# Substitutions in a nanobody against a DUF7668 domain-containing protein

The target, a DUF7668 domain-containing protein: MNKIEVEKNEEEELPIPDLWRPTFKAIVNAFVQKNYELSSGINNVNPVLENTAEQIKEYIEDYGEVLIELPDETWNTSVYICYGNYWNVLIDLYTEGEGLSDLVLKAEVRENNTEYLFDIRMVYVP

The starting nanobody, numbered sequentially along its chain: EVQLQASGGGFVQPGGSLRLSCAASGYISKYYVIGWFRQAPGKEREFVSAISSPLRNRTYYADSVKGRFTISRDNSKNTVYLQMNSLRAEDTATYYCAPKDGDPGVYDPETYAYWGQGTQVTVSS

All structures and binding outcomes here were computed, not measured, and may be mistaken.

Step 1. K30Y+R56S replaced the binder's Lys30, which grazed target Glu11 from CDR1, and Arg56 in CDR2. That arginine formed a salt bridge with target Asp92, hydrogen-bonded to the Thr77 backbone and rested against Val79 and Leu90. With both substitutions in place, the binder was predicted to fall far short of the starting design, which remained the template for further changes. The variant could not be placed reliably on the target. Serine was probably too short to replace arginine's contacts, though K30Y may also have contributed.

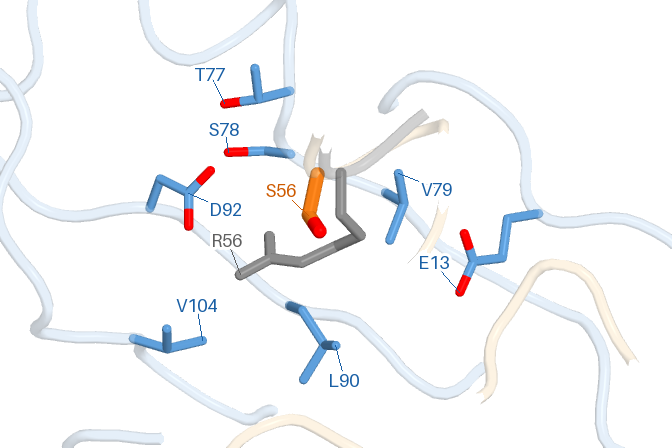
R56S overlaid on the starting pose, with the old side chain gray, the new one orange and target residues, including Thr77, Val79 and Asp92, blue. Here and below, any dashes link polar atoms that lie close in one sampled model; only those that persist from model to model count as bonds in the text.

Step 2. Y27N+R56M+D103G changed all three binder loops. Tyr27 had brushed target Glu11, Arg56 had paired with target Asp92, and Asp103 in CDR3 had formed a salt bridge with target Lys106. For this variant, predicted affinity rose, and it became the template. Asn27 hydrogen-bonded to the target's Glu11 backbone, while Met56 kept only the nonpolar contacts with Val79 and Leu90. The backbones of binder Gly102 and Gly103 bonded to target Lys106 and Tyr124, respectively. Glycine may have let CDR3 settle closer, but no substitution could be credited alone.

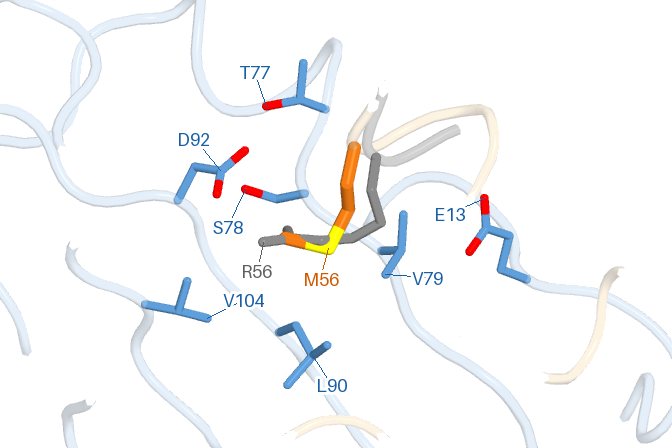
R56M beside target Thr77, Val79, Leu90 and Asp92.

Step 3. Y31R replaced a CDR1 tyrosine that had no lasting contact with the target. Per the model, binding moved downward, and the template was kept. Arg31 hydrogen-bonded to the target's Glu10 backbone and lay against Ile81 and Tyr83, and binder Lys30 gained a backbone bond to target Glu13. However, neighbouring Tyr32 lost its hold on target Val79, Ile81 and Leu90. In this template, that loss may have outweighed the gains.

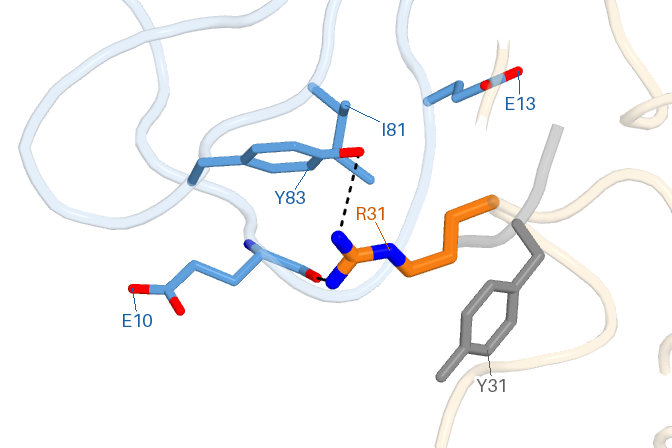
Y31R with target Glu10, Glu13, Ile81 and Tyr83.

Step 4. Y32T removed the CDR1 ring that covered target Val79, Ile81 and Leu90. With Y32T in place, the modelled binder appeared to roughly match the template, and the substitution was not carried forward. Thr32 leaned on target Glu13, while binder Leu55 lost its packing against that residue. The ring therefore seemed dispensable here, suggesting that its lost contacts did not fully explain step 3.

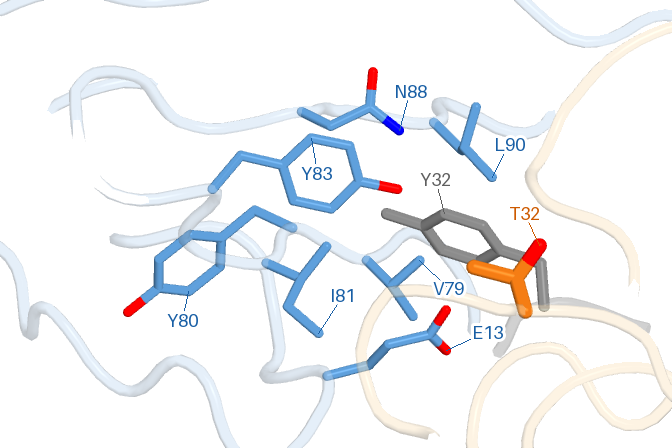
Y32T among target Glu13, Val79, Ile81 and Leu90.

Step 5. L55F+R58F+G105R altered CDR2 and CDR3. Binder Leu55 had nestled among target Glu13, Leu14, Pro15 and Val79. Binder Arg58 had made salt bridges to target Asp92 and Asp102, and Gly105 had skimmed target Pro126. Computed affinity fell far below the template's, and the variant was dropped. No dependable binding arrangement emerged. Phenylalanine cannot pair with acids as Arg58 did, although crowding at either other position was also plausible.

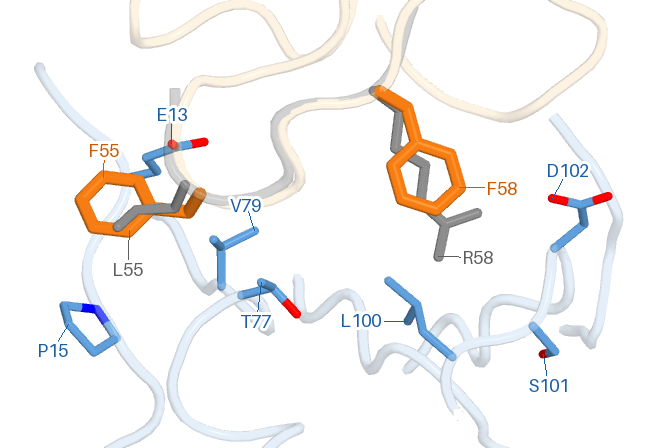
L55F+R58F superimposed on the template's pose, near target Glu13, Pro15, Val79, Leu100 and Asp102.

Step 6. Y32F+P104L took the hydroxyl from binder Tyr32, which lay over target Val79, Ile81 and Leu90, and replaced the CDR3 proline seated on target Met122 and Tyr124. Per the model, binding moved sharply downward, so the template stood. The variant's position on the target was uncertain. Since position 32 had tolerated threonine, losing the compact, rigid proline was the likelier cause, though it was not tested alone.

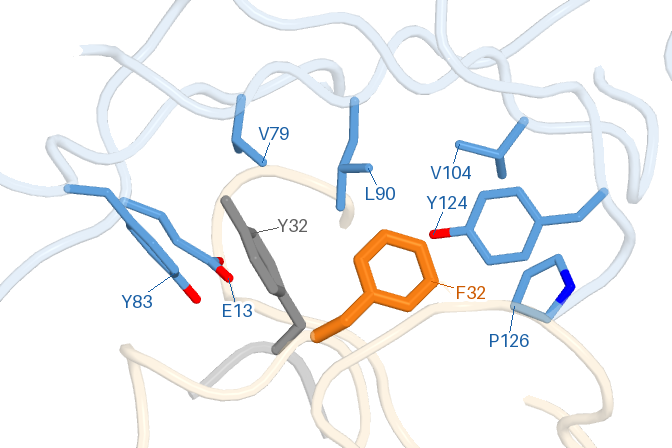
Y32F with target Glu13, Val79, Tyr83 and Leu90.

Step 7. G103R put a long, charged side chain on the CDR3 residue whose backbone hydrogen-bonded to target Tyr124. With arginine there, the binder was predicted to underperform the template by a wide margin, and it was set aside. It had no trustworthy pose from which to read contacts. A backbone lying so near the target may have left little room for a side chain.

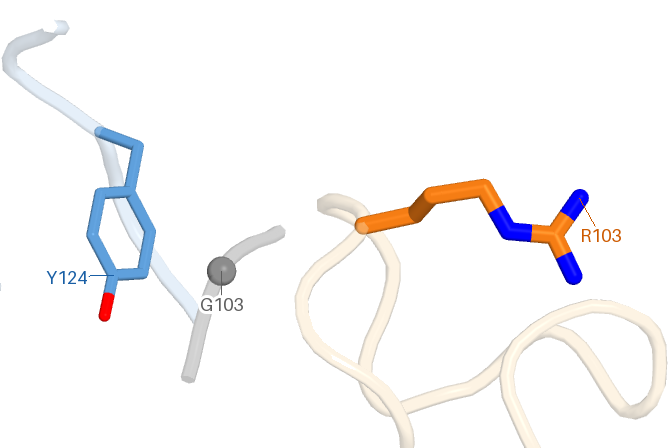
G103R laid onto the template's pose beside target Tyr124.

Step 8. G103E+P104V changed adjacent CDR3 residues, the glycine bonded to target Tyr124 and the proline resting on Met122 and Tyr124. For this variant, expected affinity dropped steeply, and neither substitution was kept. The complex could not be modelled with confidence. Glycine permits unusual backbone angles and proline restricts them, so either replacement could have reshaped the loop.

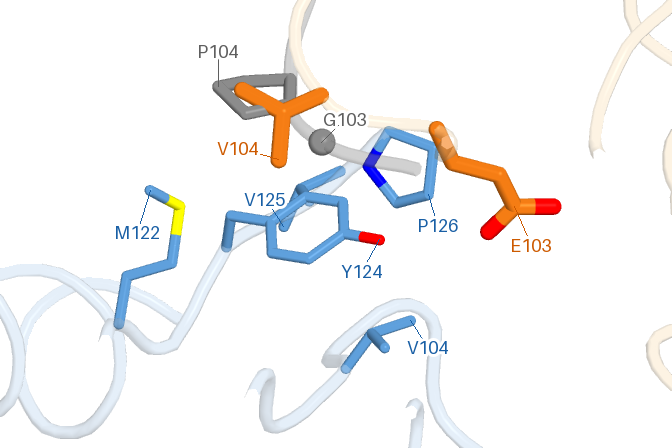
G103E+P104V overlaid on the template's pose, with target Met122, Tyr124 and Pro126.

Step 9. N27I+S29M+G103Y introduced more hydrophobic side chains into the binder. In CDR1, Asn27 had bonded to the target's Glu11 backbone and Ser29 had touched target Glu12, while Gly103 in CDR3 had bonded to target Tyr124. Modelled binding moved far downward, leaving the template unchanged. No clear docking geometry was found. Isoleucine lacks asparagine's polar group, but the change at Gly103, as in the previous two steps, was again a suspect.

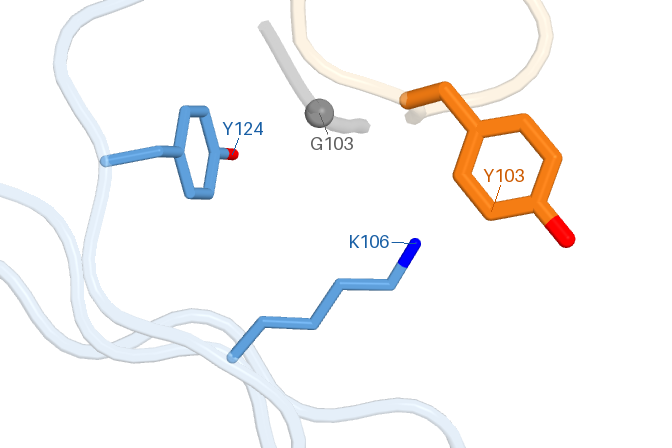
G103Y placed on the template's pose near target Lys106 and Tyr124.

Step 10. L55I+G103E replaced binder Leu55, which contacted target Glu13, Leu14, Pro15 and Val79, along with the glycine bonded to target Tyr124. With this pair in place, the binder appeared much weaker than the template in the prediction and was discarded. Its placement remained unresolved. Isoleucine branches closer to the backbone and may have fitted poorly, but losing the glycine could have been enough.

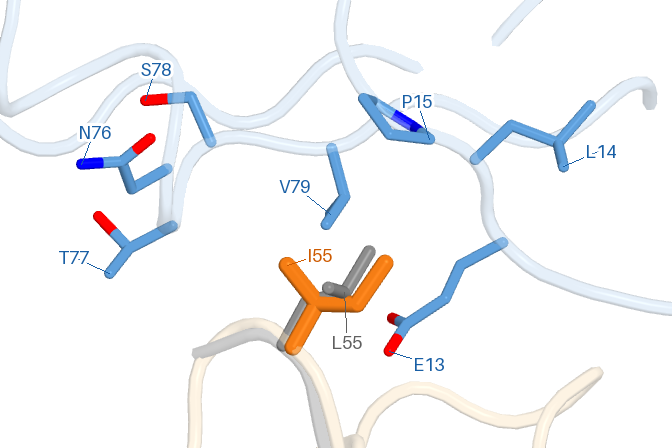
L55I among target Glu13, Leu14, Pro15 and Val79.

Step 11. G103A added just a methyl group to the CDR3 glycine bonded to target Tyr124. For the G103A variant, predicted affinity fell greatly, and the template was retained. Even this small change left no reliable pose. The loop in this template probably needed either glycine's backbone freedom or its lack of bulk, which could also account for steps 7 to 10.

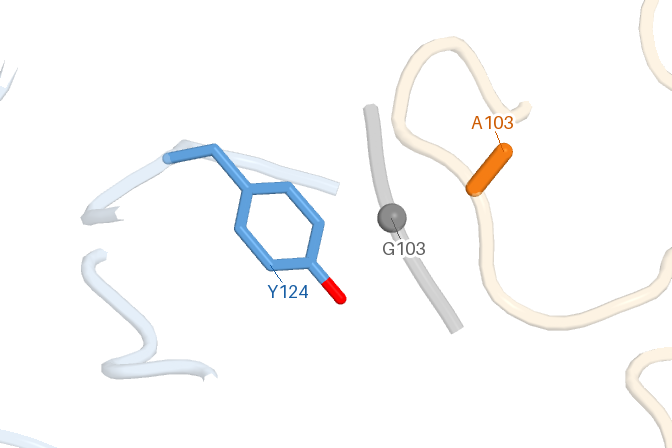
G103A next to target Tyr124.

Step 12. G102S gave a small polar side chain to the preceding CDR3 glycine, whose backbone bonded to target Lys106. Per the model, binding moved upward, and this variant became the template. Ser102 hydrogen-bonded to target Asn88 and Lys106 and fitted against Leu90 and Lys106. Binder Tyr32 left target Val79 but bonded to Asn88, and binder Asp101 bonded to target Tyr83. Serine probably filled a small space while satisfying nearby polar groups.

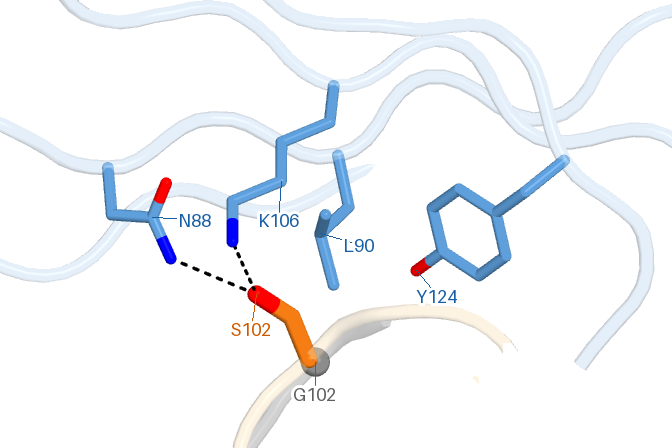
G102S with target Asn88, Leu90, Lys106 and Tyr124.

Step 13. Y31R+M56R replaced binder Tyr31, which had no steady partner, and Met56, which lay on target Val79 and Leu90. With both arginines in place, the binder was predicted to outbind the template, and it took over that role. Arg56 recovered the salt bridge to target Asp92 and the bond to the Thr77 backbone. Arg31 bonded to the target's Glu10 backbone and touched Glu11 and Ile81. Binder Lys30 and Ser102 gained bonds to target Glu13, while Asn27 and Tyr32 lost contacts. Because Y31R alone had scored as a loss in step 3, the gain may have come from Arg56 or from the changed setting, which now included Ser102.

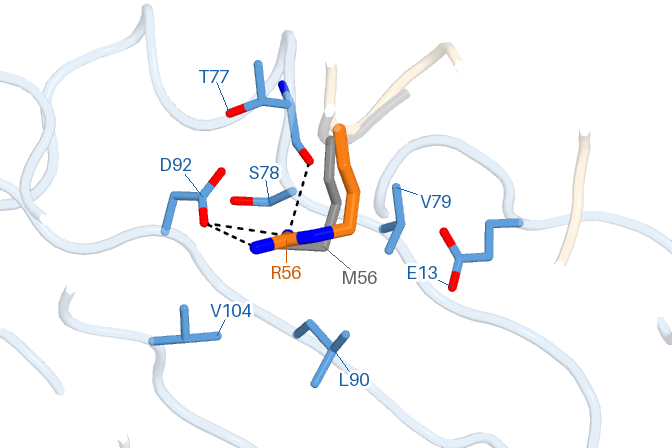
M56R beside target Thr77, Val79, Leu90 and Asp92.

Step 14. N27T+R56Y+P104Y changed binder Asn27, now only grazing target Glu11 and Glu12; Arg56, engaged with target Thr77, Val79 and Asp92; and Pro104, seated on target Met122 and Tyr124. Computed affinity fell a long way, and the template stayed. The model gave no convincing complex. Tyrosine could supply neither arginine's charge nor proline's backbone constraint, so either loss might have been responsible.

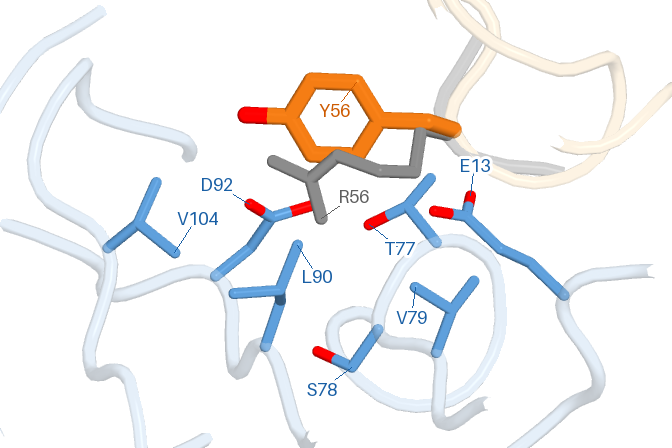
R56Y superimposed on the template's pose, near target Thr77, Val79, Leu90 and Asp92.

Step 15. L55E+P104A replaced two nonpolar binder residues, Leu55 against target Leu14, Pro15 and Val79, and Pro104 against target Met122 and Tyr124. Predicted binding moved steeply downward, and the pair was not adopted. The bound arrangement was too uncertain to interpret. Glutamate probably suited a greasy patch near target Glu13 poorly, and alanine offered less surface and rigidity than proline.

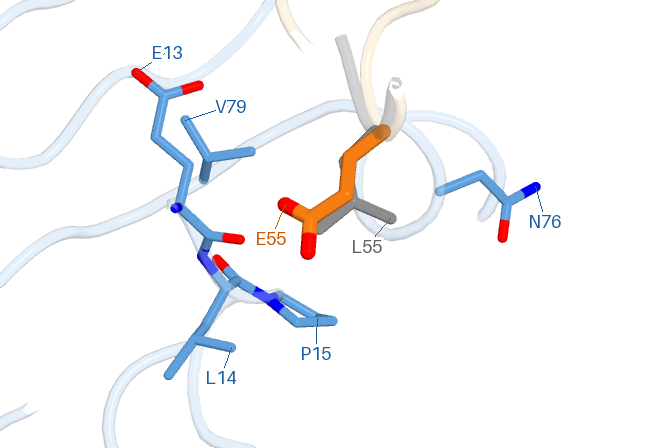
L55E laid onto the template's pose among target Glu13, Leu14, Pro15 and Val79.

Step 16. S102Y enlarged the CDR3 serine that now hydrogen-bonded to target Glu13. With S102Y in place, the modelled binder appeared to underperform the template greatly, so serine stayed. Tyr102 still bonded to target Glu13 and pressed against it and Leu90. Some contacts formed elsewhere, but binder Lys30 lost its backbone bond to target Glu13, and binder Tyr107 left target Pro126. The ring may have shifted the loops, although the contacts did not explain so large a drop.

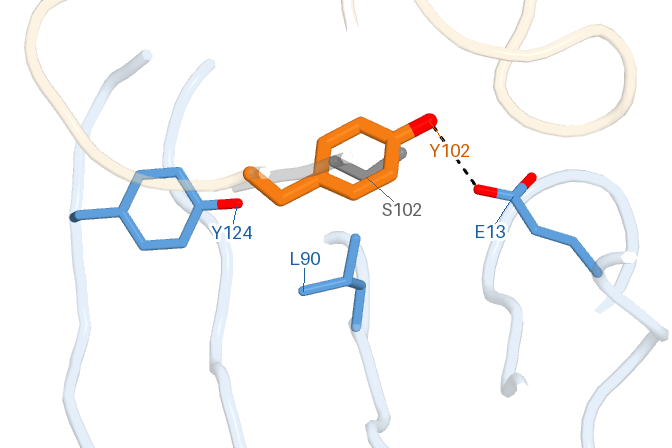
S102Y with target Glu13, Leu90 and Tyr124.

The best design came from step 13 and was predicted to bind far better than the start. It carried Y27N+Y31R+G102S+D103G, with position 56 restored to arginine.

Its sequence: EVQLQASGGGFVQPGGSLRLSCAASGNISKRYVIGWFRQAPGKEREFVSAISSPLRNRTYYADSVKGRFTISRDNSKNTVYLQMNSLRAEDTATYYCAPKDSGPGVYDPETYAYWGQGTQVTVSS

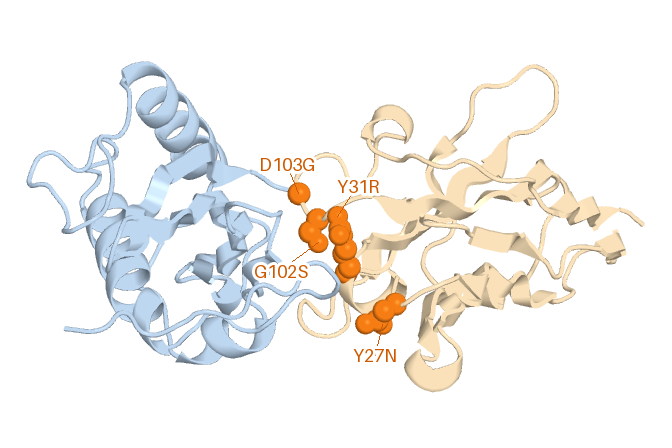
The whole final complex, with the target pale blue, the binder pale orange and side chains that differ from the start as orange spheres.

The predictions favored a CDR2 that combined positive charge with nonpolar packing. Binder Arg56 and Arg58 paired with target Asp92, Leu55 covered target Leu14, Pro15 and Val79, and Ser53 hydrogen-bonded to target Glu13. Methionine was workable at binder position 56, whereas serine and tyrosine appeared only in combinations predicted to bind much more weakly. In CDR1, Lys30 and Arg31 held the backbone of the target's acidic stretch from Glu10 to Glu13, although Arg31 was favored only alongside Arg56 and Ser102. Binder position 32 tolerated a smaller side chain.

In CDR3, the predictions favored a small polar serine at 102, glycine at 103 and proline at 104, the last resting on target Met122 and Tyr124. Binder Val106, Tyr107 and framework Tyr60 gathered around target Pro126. The clearest things to avoid were a bulky ring at binder position 102 and a replacement for Gly103, even alanine. Changing binder Leu55, Arg58 or Pro104 also looked unfavorable, but that evidence came only from combined substitutions.